# A minibinder for the glutamate mutase sigma subunit

The target is the bacterial glutamate mutase sigma subunit.

Target sequence: MKKATLVIGVIGADCHAVGNKVLDRVFSNHDFRVINLGVMVSQDEYIDAAIETGADAIVVSSIYGHGDIDCLGMRERCIERGLGDILLYVGGNLVVGKHDFADVETKFKEMGFDRVFAPSHDLEDVCQLMAHDINQRHDVDTRILEEAI

Starting binder: HRYDDLLDDLNDEEFDVFFRLYRRYFFRFLDYLRDNGDEEGADPAARAALIEEFEARFLRSFYNKYLRRR

Predicted complex (target, then binder):
Amino acid sequence: MKKATLVIGVIGADCHAVGNKVLDRVFSNHDFRVINLGVMVSQDEYIDAAIETGADAIVVSSIYGHGDIDCLGMRERCIERGLGDILLYVGGNLVVGKHDFADVETKFKEMGFDRVFAPSHDLEDVCQLMAHDINQRHDVDTRILEEAI
Amino acid sequence: HRYDDLLDDLNDEEFDVFFRLYRRYFFRFLDYLRDNGDEEGADPAARAALIEEFEARFLRSFYNKYLRRR
Repeated sequence: MKKATLVIGVIGADCHAVGNKVLDRVFSNHDFRVINLGVMVSQDEYIDAAIETGADAIVVSSIYGHGDIDCLGMRERCIERGLGDILLYVGGNLVVGKHDFADVETKFKEMGFDRVFAPSHDLEDVCQLMAHDINQRHDVDTRILEEAI
Repeated sequence: HRYDDLLDDLNDEEFDVFFRLYRRYFFRFLDYLRDNGDEEGADPAARAALIEEFEARFLRSFYNKYLRRR
């Protein structure tokens, strides 16, 4: 059975490794192939790795509250590099200050992220949501190919 | 940092304990920063330093309590 491939890392100037290592272990235990870029990851590094590995999704983490700045333009950059449909996720402590999660979620979805995860989101539920999205994307692709033949 | 690779050495049972403690205390700490931080004047570098200090303290405490004697 082919494992779904995730490219993960901590974006920007953020060097907080503990949460990233936790994610790697949890996702690996939920039958994902994890390509872990570590910390201080640029948008281009995520995209290069996704292209090189044929990743099903990119999972961006931000811990220090600068995520809205670091993630700006990332969907557009994915499109420019031929990954316009790639599943793009973000989670963690994404913005500085007191904000309703719904406002944060709206902001990042408007930037082009497919899902936005709160810091407290149950990681098993995160895994189930990502697996669902990836499987649904594969079912659509299969149907399109069958119609073309 | 001194405990940076601690997680790499954990077996599954140790990781489960680590994860439950980390989830409990780290999210509590993030809530504390949100409730007690200066949102309009928050310096990202200062915020990053506080999170880094918390993680170092957590790793040291976990090592001392659960790993030092094995």

All structures and binding outcomes here are computer predictions, not measurements.

## Helices 2 and 3 against the target's loops

Round 1 tries A48Y in binder helix 3, where alanine contacts target Y64 and makes a backbone hydrogen bond with target H16. Per the model, A48Y probably does not alter affinity. The tyrosine gives up both contacts and rests against target C15, apparently an even trade. The starting design remains the parent, the best design so far.

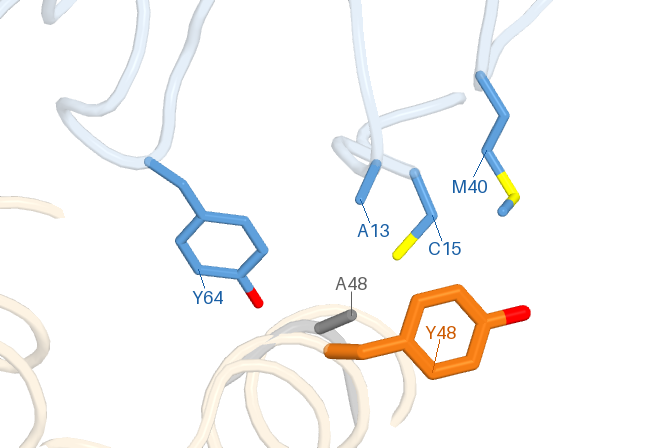
A48Y near target A13, C15, M40 and Y64, with the old binder overlaid on the new pose (old side chain gray, new orange, target residues blue). Only one of the repeated predictions is pictured each time, with dashes for its possible hydrogen bonds; only those that persist from model to model count as bonds in the text.

Round 2 combines R23A and Y32F in helix 2. R23 hydrogen-bonds to the backbone of target S120, while Y32 has no steady partner. Computationally, this binder performs comparably to the parent, which stays. Neither new residue holds a target contact, suggesting that the arginine's bond is dispensable.

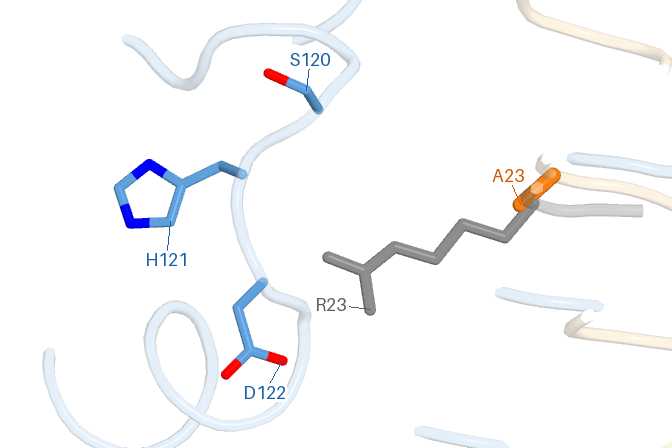
R23A near target S120, H121 and D122.

Round 3 reverses a charge in helix 3 with R47D, where arginine grazes target Y64 and V96. The short version: likely no change, so the parent stands. Aspartate only brushes target V96, and neighboring contacts reshuffle. The sign of the charge seems to matter little here.

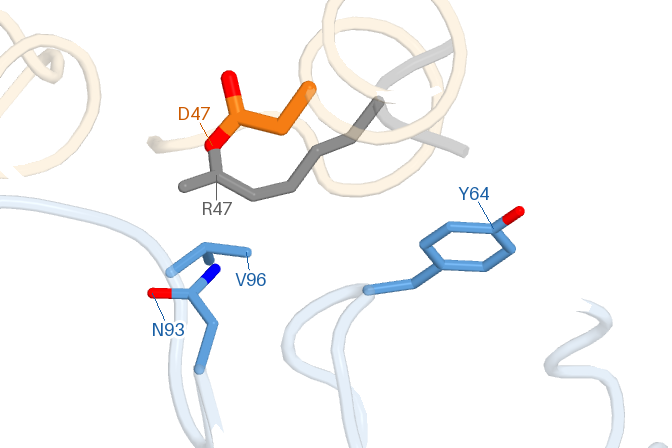
R47D near target Y64, N93 and V96.

## The first loop and the helical face

Round 4 tries L10W in the loop after helix 1, where leucine makes a backbone hydrogen bond with target R25. L10W is expected to weaken binding and is dropped. The model cannot place this binder reliably, so contacts offer no explanation; the loop may accommodate a bulky ring poorly.

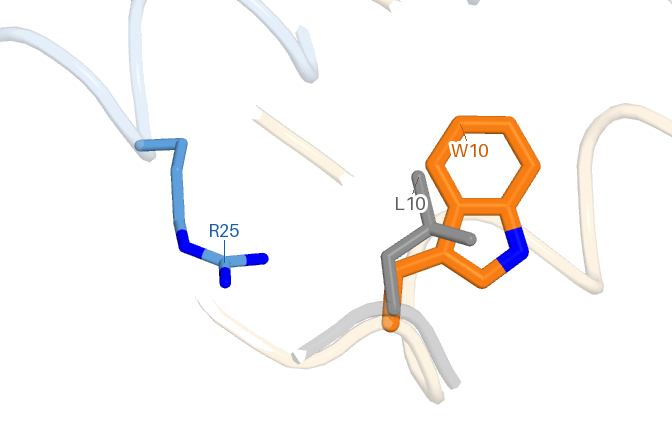
L10W near target R25.

Round 5 pairs F26L with L30R in helix 2. F26 lightly touches target I63, and L30 lies against target N93. Per the model, the pair probably lowers affinity, and the parent is retained. The pose is uncertain. Losing an aromatic ring or partly burying a charge could each be costly.

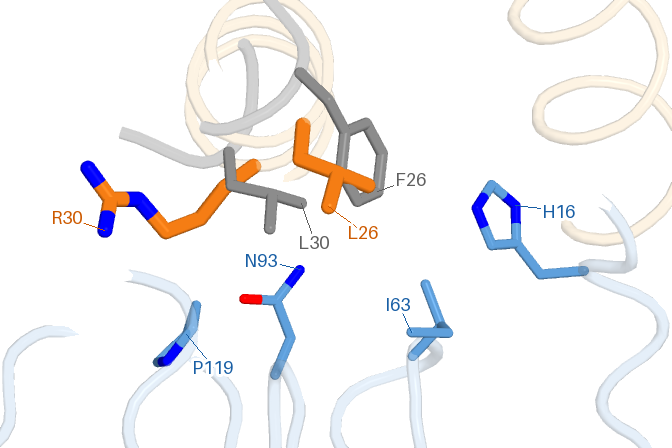
L30R and F26L near target H16, I63, N93 and P119.

Round 6 combines Y22F and E55A. Binder Y22 contacts target V18 and G19, and binder E55 contacts target H16 and V18. The computed binding is comparable to the parent's, and neither substitution is kept. F22 sits against target V18 and V22, while A55 hardly reaches the glutamate's partners. New hydrogen bonds from binder E52 to target H16 and Y64 may compensate.

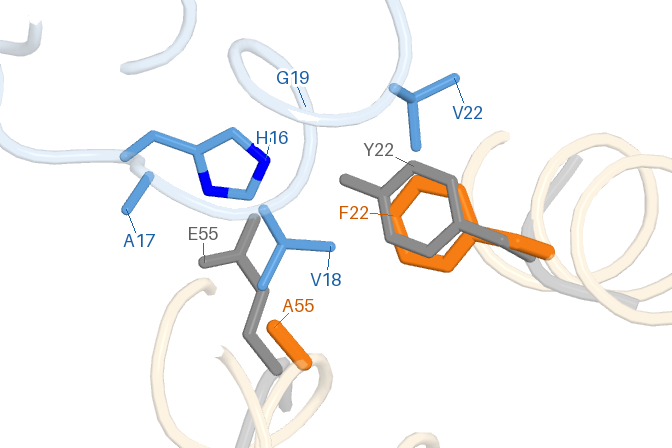
Y22F and E55A near target H16, A17, V18, G19 and V22.

Round 7 makes L10G and F27W, changing the loop residue bonded to target R25 and the helix 2 ring that meets target P119 and S120. In short: likely much worse binding, and both are discarded. No dependable pose emerges. Glycine may loosen the loop, or tryptophan may crowd the interface.

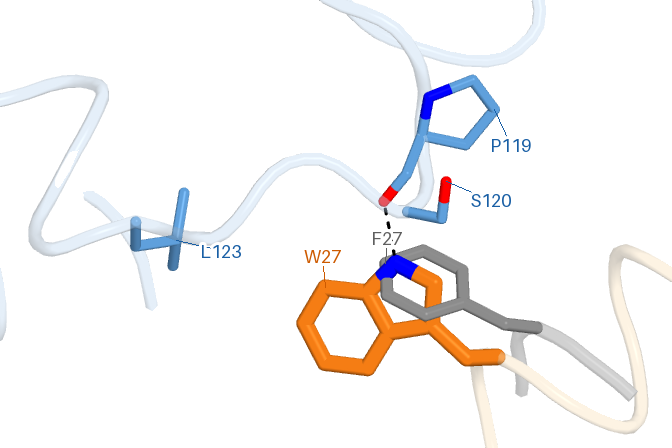
F27W near target P119, S120 and L123.

Round 8 brings L30F, A48P and I51A. On the target, the old leucine touches N93, the alanine H16 and Y64, and the isoleucine H16 and I63. The trio is expected to weaken binding, so the parent stays. The placement is again unreliable. Proline can disrupt a helix and alanine removes nonpolar surface, but no single cause is isolated.

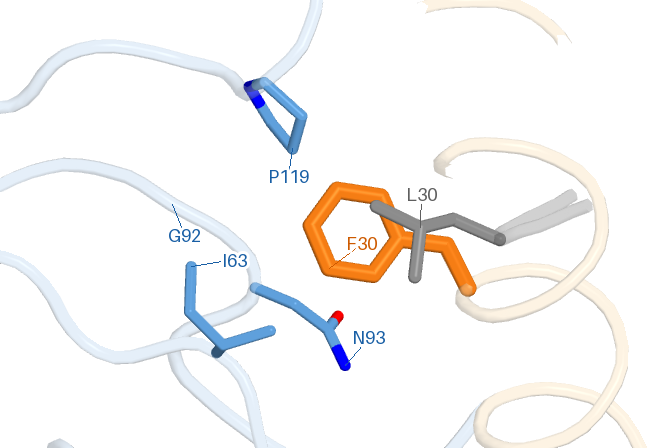
L30F near target I63, G92, N93 and P119.

## The edge by target N93 and V96

Round 9 returns with R47V to the arginine that skims target Y64 and V96. Per the model, R47V probably boosts affinity, and this design becomes the parent. Valine settles against target V96, while binder I51 and E52 gain contacts with target Y64. Since aspartate made no difference, the benefit plausibly comes from a compact nonpolar group meeting a nonpolar patch, beyond simply removing arginine.

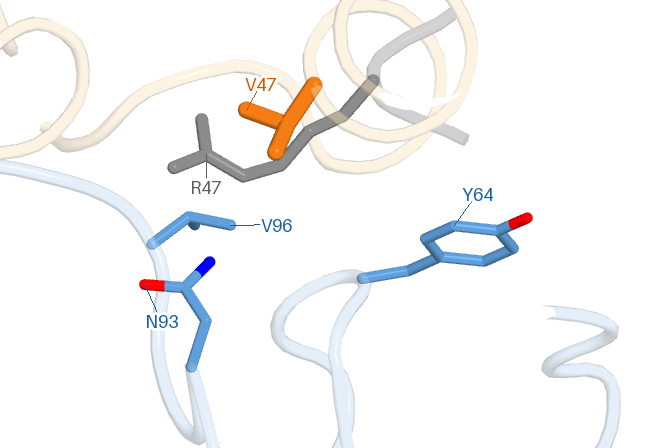
R47V near target Y64, N93 and V96.

Round 10 combines H1S, L30V and R34Q. Binder H1 has no steady partner; in this parent, L30 contacts target N93 and P119, and R34 contacts target H99. Computationally, the new binder compares very favorably with the parent, and all three substitutions carry forward.

S1 stays free of the target, V30 keeps leucine's partners, and Q34 hydrogen-bonds to target N93. Binder D35 gains a salt bridge with target K98, and binder F26 rests more fully on target I63. Shorter side chains may let helix 2 seat better, and removing arginine may ease repulsion near target K98, though the credit cannot be divided.

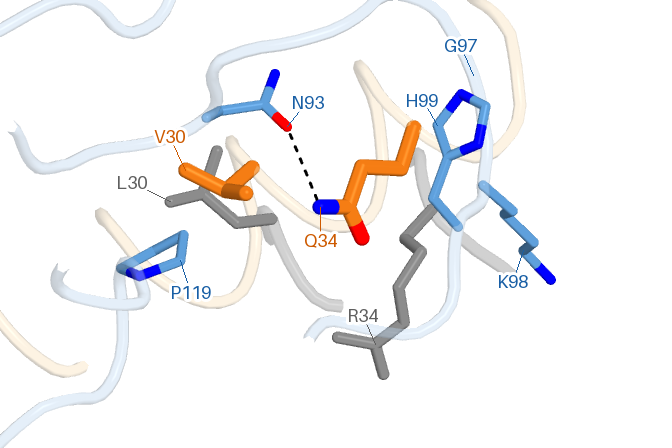
R34Q and L30V near target N93, G97, K98, H99 and P119.

## The middle of helix 2 and the flanking helices

Round 11 tries F26Y and F27L. F26 now contacts target H16, I63 and P119, and F27 contacts target S120. The short version: likely no change, leaving the parent in place. Y26 keeps the same partners, L27 adds target P119, and binder R23 hydrogen-bonds to the backbone of target P119 and H121. The substitutions could both be neutral, or could offset each other.

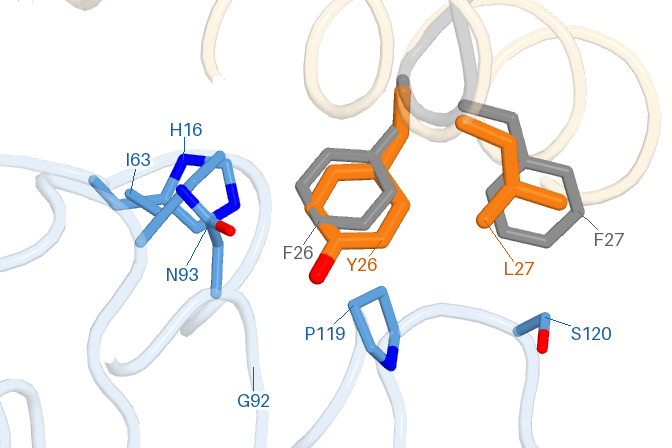
F26Y and F27L near target H16, I63, G92, N93, P119 and S120.

Round 12 joins F26Y, at that same ring, with D4S and N11T. Binder D4 and N11 make backbone hydrogen bonds with target K21 and R25, respectively. This set is expected to weaken binding greatly and is dropped. T11 preserves its bond, S4 merely touches target K21, and Y26 loses target H16. Binder E55 also loses a hydrogen bond to the backbone of target G19, so the cost may be spread across several sites.

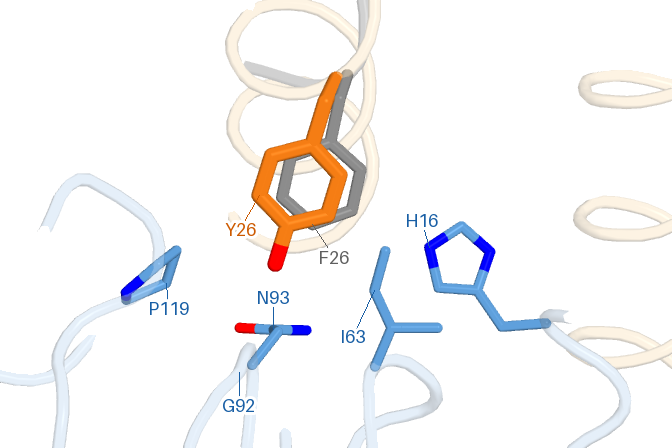
F26Y near target H16, I63, G92, N93 and P119.

Round 13 tests D4S with F19L and R23M. Binder D4 bonds to target K21, F19 covers target V22, V26 and L123, and R23 now just brushes target S120. Per the model, affinity probably stays the same, and so does the parent. S4 keeps the backbone bond, L19 retains only target V26, and M23 grazes target P119 and L123. This tolerance makes D4S a less likely cause of the previous loss.

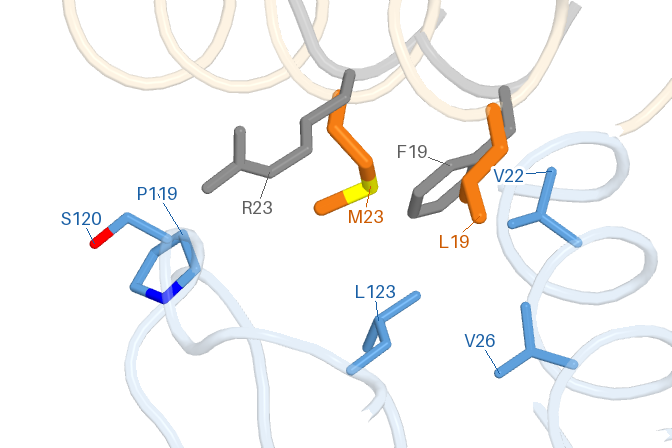
F19L and R23M near target V22, V26, P119, S120 and L123.

Round 14 pairs F26Y with V47Y. The phenylalanine lies against target H16, I63 and P119, and the valine now meets target Y64. Computationally, this binder compares very unfavorably with the parent and is set aside. Y47 still touches target Y64, while Y26 again loses target H16. Extra bulk at either position could be responsible.

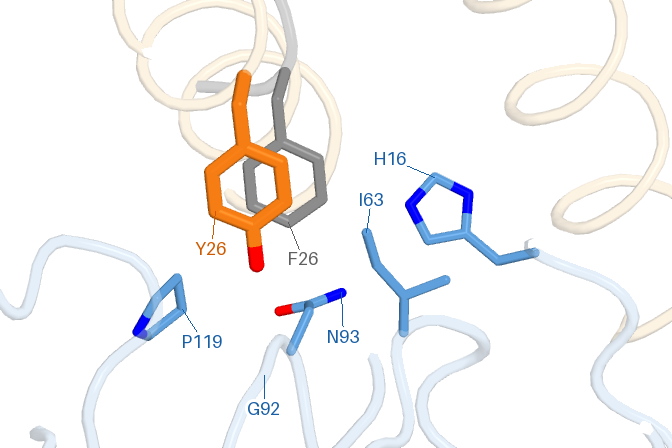
F26Y near target H16, I63, G92, N93 and P119.

Round 15 combines F26Y and V47T, at those same sites, with P44V, where proline contacts target Y64 and H66. In short: likely much worse binding, so the parent holds. V44 and T47 keep their predecessors' partners, and Y26 lacks target H16.

F26Y is common to the large losses in rounds 12, 14 and 15, so its hydroxyl may suit this partly nonpolar site poorly. It is never tested alone, however, and it is tolerated alongside F27L, which perhaps makes room or supplies an offsetting gain.

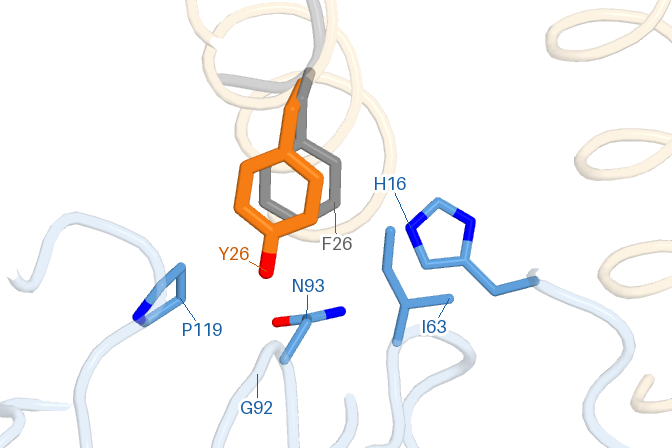
F26Y near target H16, I63, G92, N93 and P119.

Round 16 tries L7V and F27L. In helix 1, L7 contacts target K21 and V22 and makes a backbone hydrogen bond with target R25; F27 touches target S120. The pair is expected to improve binding, and this design becomes the parent.

V7 releases target V22, which binder F15 takes up. As in round 11, L27 reaches target P119 and S120, and binder R23 bonds to the backbone of target P119 and H121. That recurrence suggests leucine fits this loop well, although L7V may share the credit.

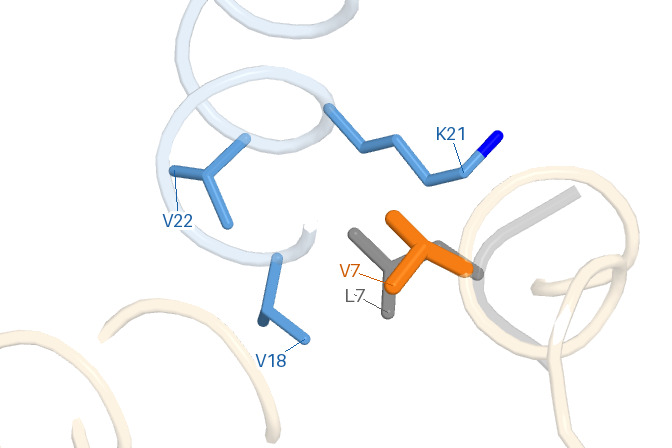
L7V near target V18, K21 and V22.

## Helix 3 beside target C15

Round 17 makes E52Y, where glutamate only grazes target C15. Per the model, E52Y probably leaves affinity unchanged, and it is not adopted. Tyrosine touches the same residue just as lightly, apparently adding little useful surface.

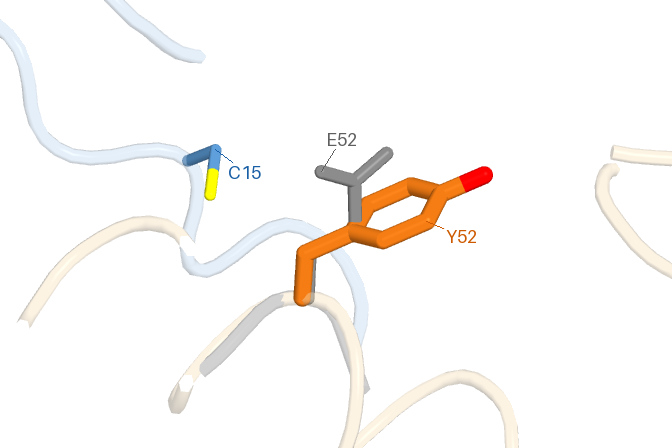
E52Y near target C15.

## The whole interface

The best design comes from round 16 and is predicted to bind far better than the start. It carries H1S, L7V, F27L, L30V, R34Q and R47V.

Final binder: SRYDDLVDDLNDEEFDVFFRLYRRYFLRFVDYLQDNGDEEGADPAAVAALIEEFEARFLRSFYNKYLRRR

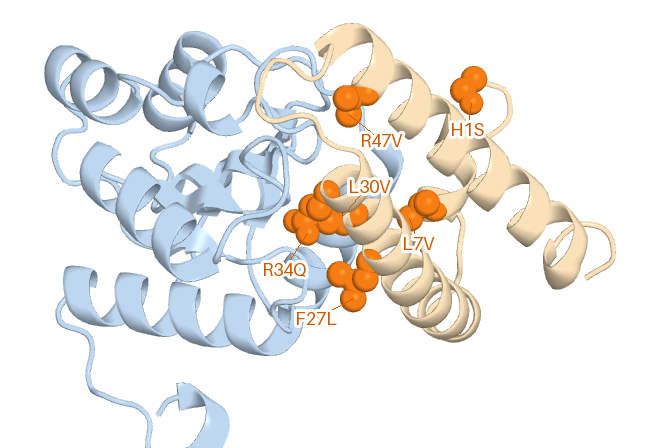
The final complex, with the target pale blue, the binder pale orange and side chains that differ from the start as orange spheres.

The predictions favor a nonpolar core, with binder F15, F18, F19 and Y22 covering target V18, V22, V26 and L123, though leucine at 19 and phenylalanine at 22 are tolerated in combinations. Binder F26, L27 and V30 gather around target P119, while P44, V47 and I51 meet target Y64. Compact nonpolar side chains are favored at binder positions 27, 30 and 47, with only valine at 47 tested by itself.

Polar contacts frame this core. Binder D8, D12 and D35 form salt bridges with target K21, R25 and K98, respectively, and binder Q34 hydrogen-bonds to target N93. Binder R23 and E55 bond to the target's backbone, although both were replaced in earlier parents without a net predicted cost.

The predictions disfavor tryptophan at binder position 10. Less certainly, because these came in combinations, they argue against glycine at 10, replacing F26, large residues at 27, 30 or 47, and proline at 48.